Substitutions in a minibinder against VanW

The target was the vancomycin resistance protein VanW from Weeksellaceae.

Target sequence: MENKIHNLKLVGEKVNNLIIKPNEVFSFWKLIGKPNDKNGFKKGRNLIDGKVSDDFGGGICQFSSILYHLALQTGFKIIERHAHSLDIYEEHERFTPLGAYATVVFGYKDLQFQNIYDFPIQFKSEISEDEIKLSAFSEDKIHINEVKFDYHIVENGVEVQTLVDDELLFKNYYKRL

Starting binder sequence: ESLLERYRRGERDWIPPIDLVLNPSERVLTVYYIAEDENGELVEREIEYRFDEDGRVIEVIRR

The two are predicted to dock like this:
């Protein structure tokens, strides 16, 4: 518990005040770096490919998932996102909407999105024991997209459709174990 | 203080169009943002996503 909040605060400090310039591609791991003790990360619970482990940087997928949601709403172009692993659905402790999940694994799975505006976007973040707050600021008006998730029960799990302003963007399958 | 009040106070170089607030223990994601209505006037919007123990969105409330 303490280690998760610690790791979230480390990520939050790097995202806070970050400016994404026109046409610039954000990369979660390029910003954050290797999650090890030398970089100040603590071990925490992780779920990767259906396996629970205790790894440095455990718990930070909560941050990457809400950041993905912010990127969808602010009109970033998604370059890389991983939420289509069907073998991770069994976790009952999920707090982020299933459709907004964005898994990050150093050296393996990244979150990348591009600022397609001709002006910069700045992020702000604030981490407390109870809340994760992310904000976006822009130098000009932007349209805020409405994000919806449609859930369809299938034989061994659920299909989640992500709609952005009523246009289908992604389909993901989450397998129940 | 609301997003609209901050915006009007003259933070014109950085418009604060959106806040996302996740409360994991309450299983709520709240989105606050500034939009234009039919008359072009700035208004504040709020969307609240509530989800179950499995992480599915079970209710969406617009205010």
């Amino acid at each position: 518990m303490e280690n998760k909040i610690h790791n979230l605060k480390l990520v939050g400090e790097k995202v806070n005040n970050l400016i994404i310039k026109p046409n610039e591609v954000f990369s979660f791991w390029k910003l954050i770096g290797k999650p090890n003790d030398k970089n100040g990360f603590k071990k925490g619970r992780n779920l990767i490919d259906g396996k629970v482990s205790d790894d440095f940087g455990g718990g930070i997928c909560q941050f990457s998932s809400i950041l993905y949601h912010l990127a969808l709403q602010t009109g970033f172009k998604i370059i890389e996102r991983h939420a289509h692993s069907l073998d991770i659905y069994e976790e009952h402790e999920r707090f982020t909407p299933l459709g907004a999940y964005a898994t990050v694994v150093f050296g393996y799975k990244d979150l990348q999105f591009q600022n397609i505006y001709d002006f910069p976007i700045q992020f702000k973040s604030e981490i407390s024991e109870d809340e994760i707050k992310l904000s976006a600021f822009s130098e000009d008006k932007i349209h805020i997209n409405e994000v919806k998730f449609d859930y369809h029960i299938v034989e061994n799990g659920v299909e989640v459709q992500t709609l952005v302003d009523d246009e289908l963007l992604f389909k993901n399958y989450y397998k129940r174990l | 203080e609301s997003l609209l009040e901050r915006y009007r106070r003259g933070e014109r170089d950085w418009i604060p169009p959106i806040d996302l607030v996740l409360n994991p223990s309450e299983r709520v994601l709240t989105v606050y943002y500034i939009a234009e209505d039919e008359n072009g006037e700035l208004v504040e919007r709020e969307i609240e996503y509530r989800f179950d123990e499995d992480g599915r969105v079970i209710e969406v409330i617009r205010r």

Nothing was tested at the bench; every structure and every effect on binding was a computational prediction.

The first candidate changed binder proline 16 to methionine, glutamate 36 to isoleucine and isoleucine 47 to phenylalanine, and ranked level with the starting design. On the first strand, Met16 only grazed target Ala136, as proline had. On the second, Ile36 gave up a salt bridge to target Lys141, and on the third, Phe47 remained marginal to the interface. The salt bridge therefore seemed dispensable, at least in this combination. None of the substitutions was kept.

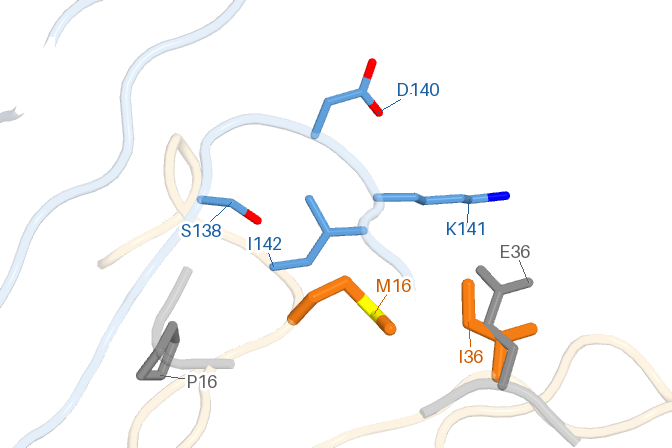
Proline 16 to methionine and glutamate 36 to isoleucine near target Ser138 and Lys141, with the old binder laid onto the new pose, old side chains gray, new ones orange and target residues blue. Only one of the repeated predictions is pictured each time, with dashes for its possible hydrogen bonds; the text follows the consensus of the predictions, so the two can differ.

Aspartate 13 to leucine, proline 16 to methionine and leucine 20 to phenylalanine together scored below the starting design. Leu20, on the binder's first strand, had rested against the target's helical residues Ile66, His69 and Leu70. The phenyl ring also reached target Gln73 and Leu134, while binder Ile18 lost contact with Leu70 and Gln73. Leu13 and Met16 gained packing against target Glu139 and Lys141, respectively. The ring may have displaced a useful neighbor, but its effect was not isolated.

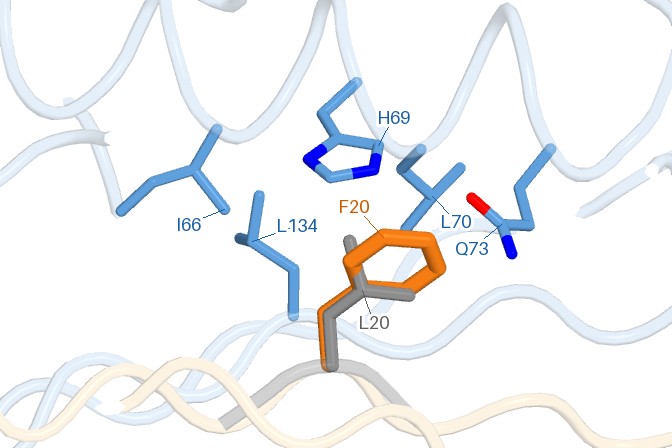
Leucine 20 to phenylalanine among target Ile66, His69, Leu70, Gln73 and Leu134.

A candidate combining leucine 20 to asparagine, valine 21 to methionine and valine 31 to isoleucine ranked far worse than the starting design. It could not be placed reliably on the target, so its contacts were unknown. Previously, binder Val21 had lain against target Glu131 and Lys133, and second-strand Val31 against Gln73. Putting a polar amide into the largely hydrophobic site of Leu20 was a plausible cause, since burying an amide without hydrogen-bond partners is costly, although either valine substitution could have contributed.

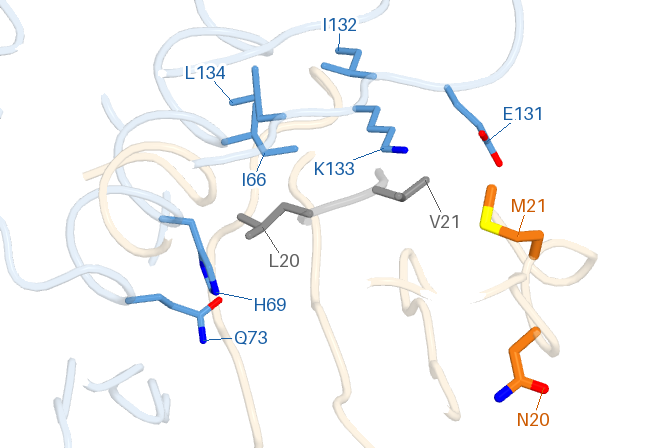
Leucine 20 to asparagine and valine 21 to methionine, laid onto the earlier design's pose beside target Ile66, His69, Glu131 and Lys133.

Changing proline 17 to isoleucine was expected to enhance affinity greatly, and this candidate became the best design so far. The first-strand proline had leaned on target Phe137. Isoleucine instead formed a backbone hydrogen bond with target Ala136 and packed against Ala136 and Ile142. Proline has no amide hydrogen to donate, whereas isoleucine has one and, being beta-branched, favors an extended chain. The gain probably came from more complete pairing of the binder and target strands, together with the new hydrophobic packing.

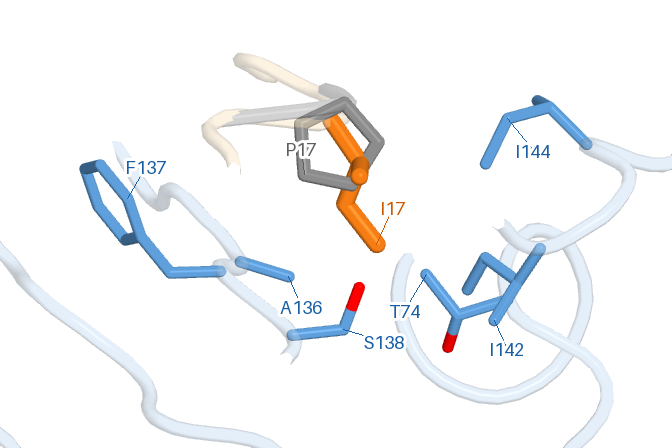
Proline 17 to isoleucine beside target Ala136, Phe137 and Ile142.

With Ile17 carried forward, aspartate 13 to glutamate ranked neither higher nor lower. This binder loop residue had only brushed target Ser138 and Glu139. The longer side chain lay near the like charge of Glu139, apparently at little cost, and was not adopted.

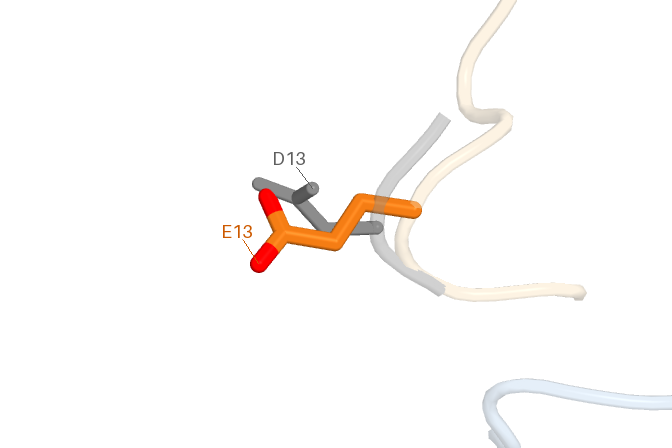
Aspartate 13 to glutamate, with no target residue close enough to be drawn.

Arginine 56 to aspartate, in another binder loop, scored about the same as the best design so far. Arginine had formed a salt bridge with target Asp87 while sitting near the positive Arg176. Aspartate paired with Arg176 instead and preserved the packing against target Tyr151. The charge reversal seemed to trade one ion pair for another, and arginine stayed.

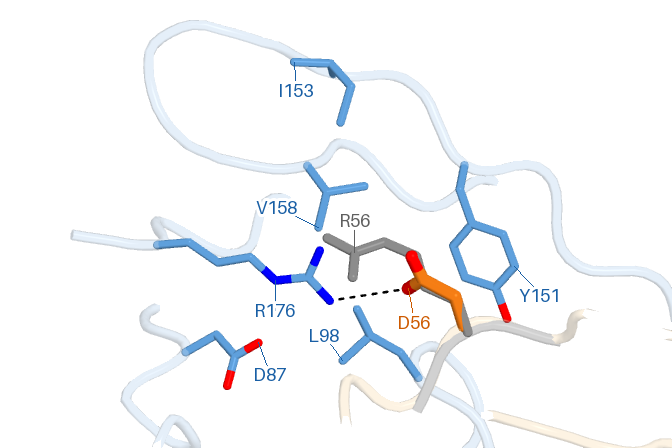
Arginine 56 to aspartate near target Asp87, Tyr151 and Arg176.

No appreciable change in affinity was predicted for asparagine 23 to serine. At the end of the binder's first strand, asparagine had touched target Glu131, whereas the smaller serine scarcely reached Asp130. The lost contact appeared to matter little, and the substitution was set aside.

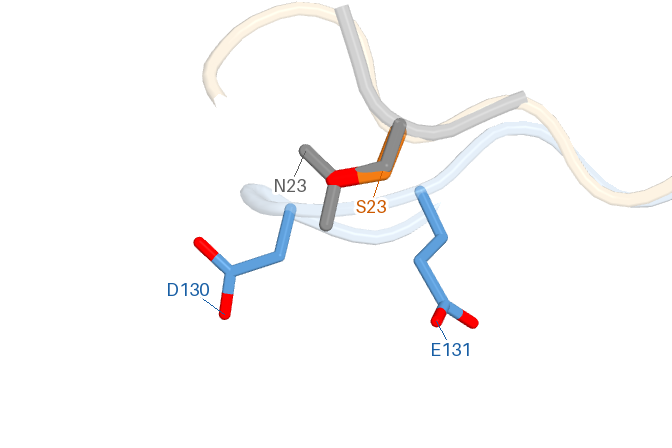
Asparagine 23 to serine beside target Asp130 and Glu131.

The candidate changing leucine 22 to aspartate ranked on a par with the best design so far. Both versions of this first-strand residue contacted target Ile66 and made a backbone hydrogen bond with Ile132. Aspartate added a hydrogen bond to target Gln62, which may have offset the cost of bringing a charge beside a hydrophobic residue. Leucine was retained.

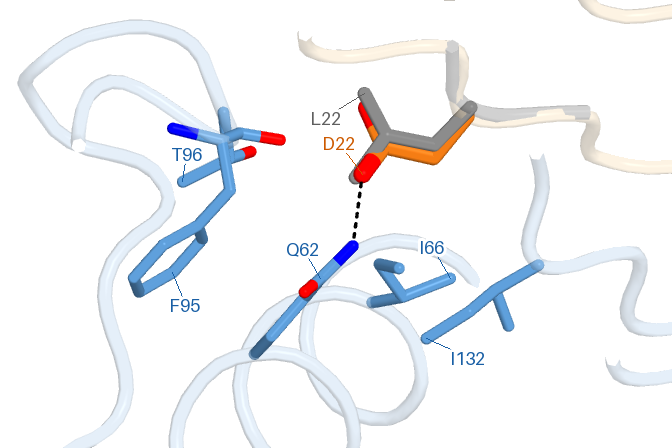
Leucine 22 to aspartate near target Gln62, Ile66 and Ile132.

Aspartate 13 to tyrosine, asparagine 23 to histidine and phenylalanine 51 to tyrosine left the ranking essentially unchanged and were not kept. Binder Tyr13 stayed peripheral, and His23 met target Glu131 as asparagine had. On the third strand, Tyr51 still lay against target Thr96 and Pro97 but exchanged packing with Phe95 for a hydrogen bond to its backbone. Such a bond replaces one to water, which could explain the lack of net benefit.

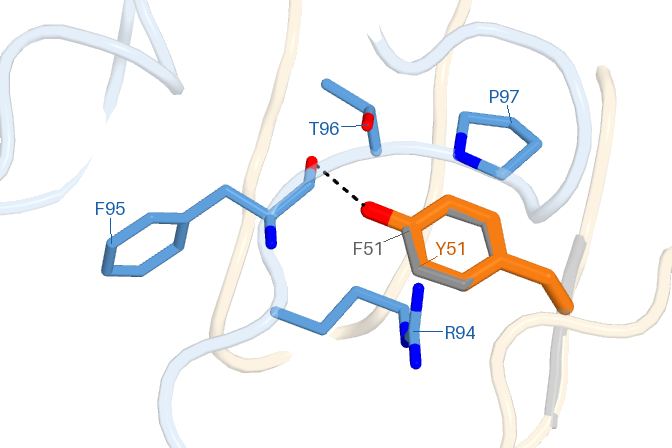
Phenylalanine 51 to tyrosine beside target Phe95, Thr96 and Pro97.

Three loop substitutions, aspartate 13 to glutamate, aspartate 54 to glutamate and glycine 55 to tryptophan, together scored above the best design so far, and all were carried forward. Binder Gly55 had offered only a backbone hydrogen bond to target Leu98. Tryptophan preserved it and spread across the target loop of Arg94, Phe95, Thr96 and Pro97. Binder residue 54 exchanged packing against target Tyr89 for a salt bridge with Arg176. The gain came despite lost packing at binder Leu29 and Val31. Because Glu13 had been neutral alone and remained peripheral, the broad indole surface, the new ion pair or both were probably responsible.

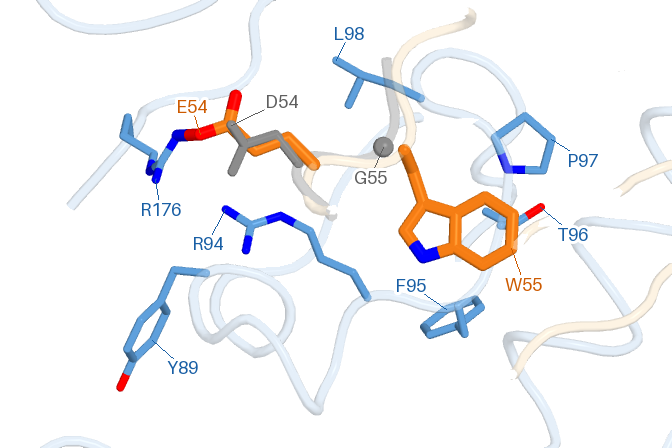
Glycine 55 to tryptophan and aspartate 54 to glutamate, with target Tyr89, Arg94 through Leu98, and Arg176.

Against this new best design, proline 16 to alanine was expected to reduce affinity. Either first-strand residue packed against target Phe137, and binder Leu29 and Val31 even regained contacts with target His69 and Gln73. The contacts thus did not explain the decline, although the proline ring may have helped hold the backbone in shape.

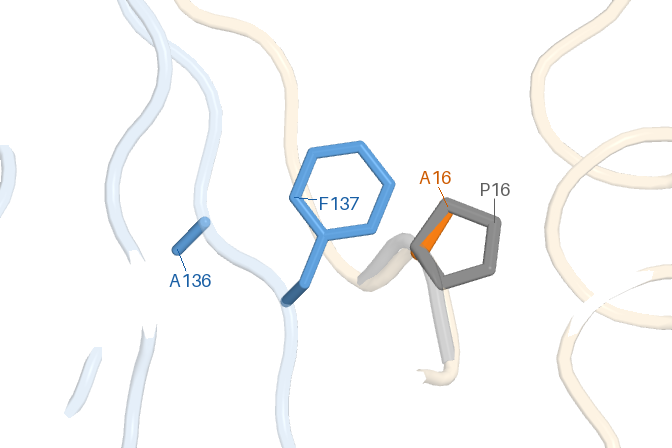
Proline 16 to alanine beside target Ala136 and Phe137.

With leucine 29 to arginine, glutamate 54 to aspartate and arginine 56 to threonine, the binder ranked lower than the best design so far. Second-strand Arg29 gained a hydrogen bond to target His69. In the binder loop, however, Asp54 lost the salt bridge to target Arg176 and made a backbone hydrogen bond with Arg94, while Thr56 let go of Tyr151 and found no stable partner. These loop losses may have outweighed the gains, but no single substitution could be blamed.

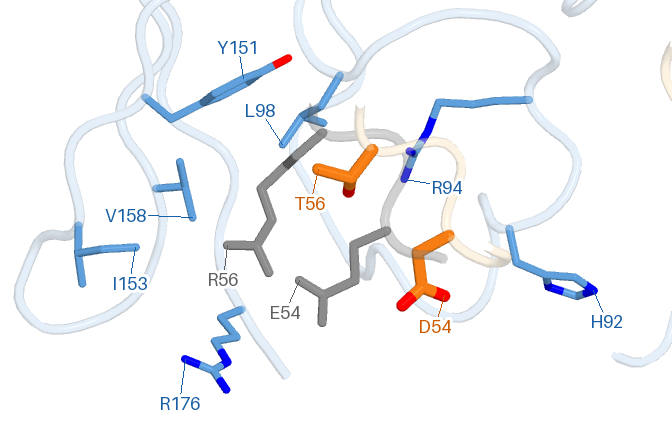
Arginine 56 to threonine and glutamate 54 to aspartate near target Arg94, Tyr151 and Arg176.

Leucine 42 to glutamine scored level with the best design so far. This third-strand position went from skimming target Lys141 to packing against it. Closer contact with a flexible lysine apparently offered little, and leucine remained.

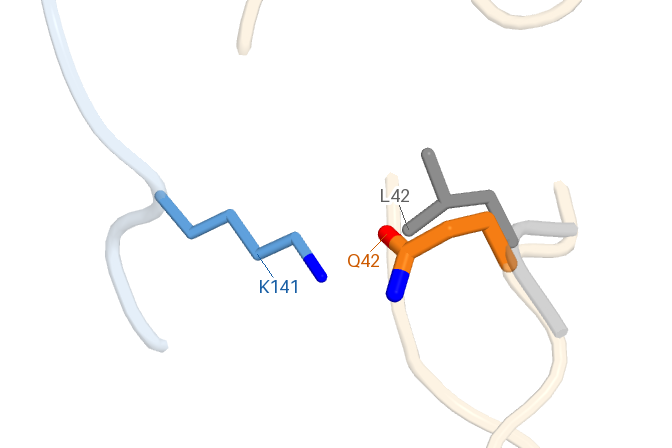
Leucine 42 to glutamine beside target Lys141.

Shortening glutamate 36 to aspartate was expected to leave affinity much as it was. The binder's salt bridge to target Lys141 survived, suggesting that either acid could reach the lysine from the second strand. Glutamate was kept.

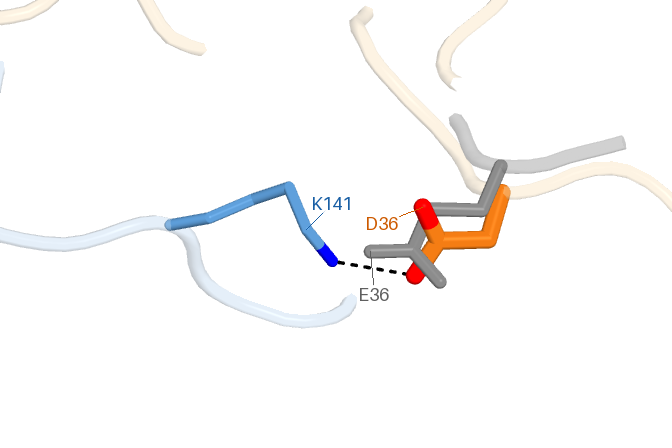
Glutamate 36 to aspartate beside target Lys141.

Glutamate 13 to glutamine ranked neither better nor worse and was not adopted. Both side chains stayed at the fringe of target Ser138 and Glu139, so the charge at this binder position seemed unimportant.

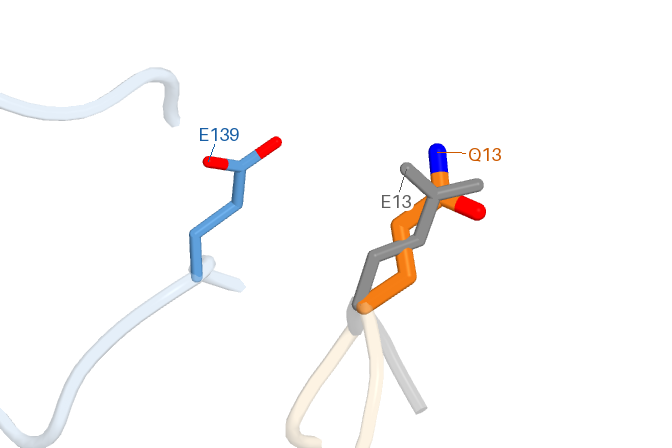
Glutamate 13 to glutamine near target Glu139.

The substitution of leucine 42 to isoleucine scored about even with the best design so far, which stood. Each isomer made only glancing contact with target Lys141, so the altered branching presumably had little to act on.

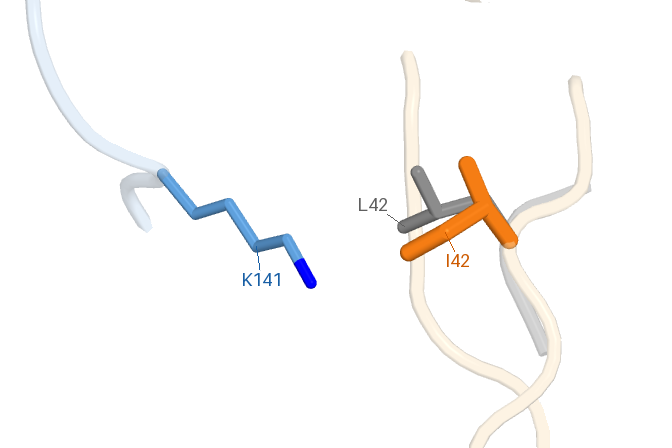
Leucine 42 to isoleucine beside target Lys141.

Proline 24 to arginine, leucine 29 to glutamine and valine 57 to tryptophan together ranked worse than the best design so far. Binder Arg24, in a loop, gained packing against target Phe95 and a backbone hydrogen bond with Asp130. Gln29 hydrogen-bonded to target His69, and loop residue Trp57 reached target Phe149 while keeping valine's contacts with Tyr151. These added interactions did not account for the result. Loss of proline's rigidity or of hydrophobic packing within the binder was a possible cause.

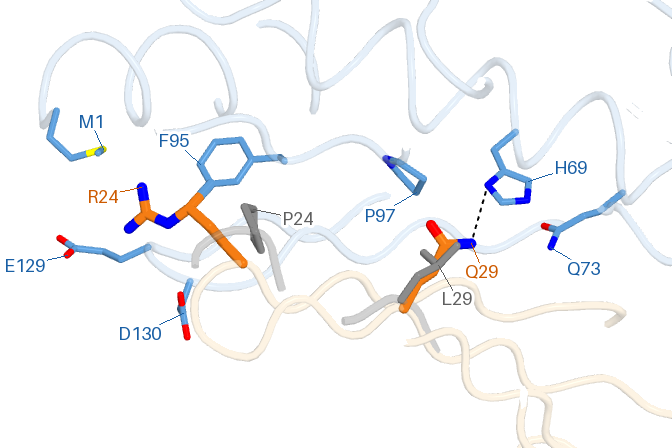
Proline 24 to arginine and leucine 29 to glutamine, with target His69, Phe95 and Asp130.

A candidate carrying tryptophan 14 to phenylalanine, leucine 20 to tyrosine and glutamate 53 to leucine ranked about equal to the best design so far and was not kept. In its binder loop, Phe14 held on to target Ile19, Pro120, Gln122, Phe137 and Ser138 but lost Ile121 and Glu139. Tyr20 retained leucine's contacts, extended to target Gln73 and Leu134, and hydrogen-bonded to His69. Leu53 removed a negative charge near target Glu91 without making a lasting contact. Gains and losses may have cancelled. The tolerance of tyrosine also suggested that bulk alone did not explain the earlier result with Phe20.

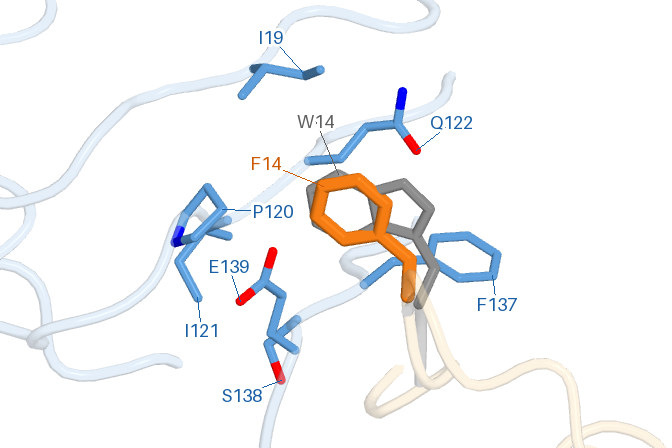
Tryptophan 14 to phenylalanine among target Ile19, Pro120, Ile121, Gln122 and Phe137.

The best design overall carried aspartate 13 to glutamate, proline 17 to isoleucine, aspartate 54 to glutamate and glycine 55 to tryptophan. It ranked far higher than the starting design, and its interface was predicted with confidence.

Final binder sequence: ESLLERYRRGEREWIPIIDLVLNPSERVLTVYYIAEDENGELVEREIEYRFDEEWRVIEVIRR

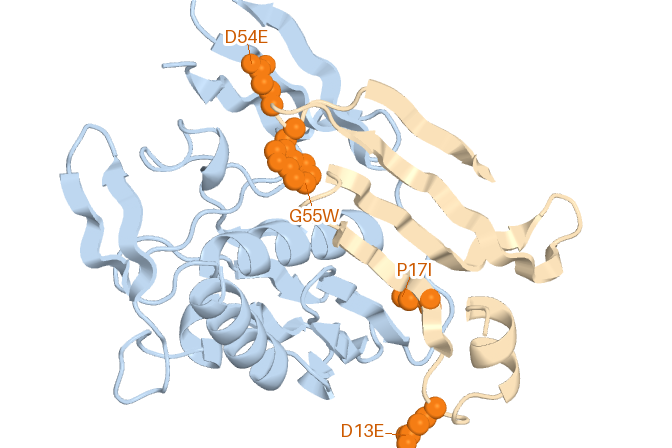
The whole final complex, with the target pale blue, the binder pale orange and the side chains that differ from the start as orange spheres.

The predictions favored, above all, a binder whose first strand paired backbone to backbone with target Ile132 through Ser138. Position 17 did best with isoleucine, which offered a free amide hydrogen and a hydrophobic side chain for target Ala136 and Ile142. Proline was a residue to avoid there, yet it was preferred to alanine at position 16. Hydrophobic Ile18 and Leu20 covered the target's helical surface, and an aromatic residue at binder position 14 lay against target Pro120 and Phe137, although none of these three was varied alone. In the binder loop after the third strand, the favored combination was tryptophan at 55 against target Arg94 through Pro97 and glutamate at 54 within reach of Arg176, with residues 56 and 57 resting on target Tyr151.

The predictions disfavored combinations that put asparagine or phenylalanine at binder position 20, stripped the loop contacts at 54 and 56, or made Leu29 polar, though each such change came with others. The substitutions tried at positions 13, 22, 23, 36 and 42 showed no benefit of their own, and added contacts alone were no assurance of higher predicted affinity.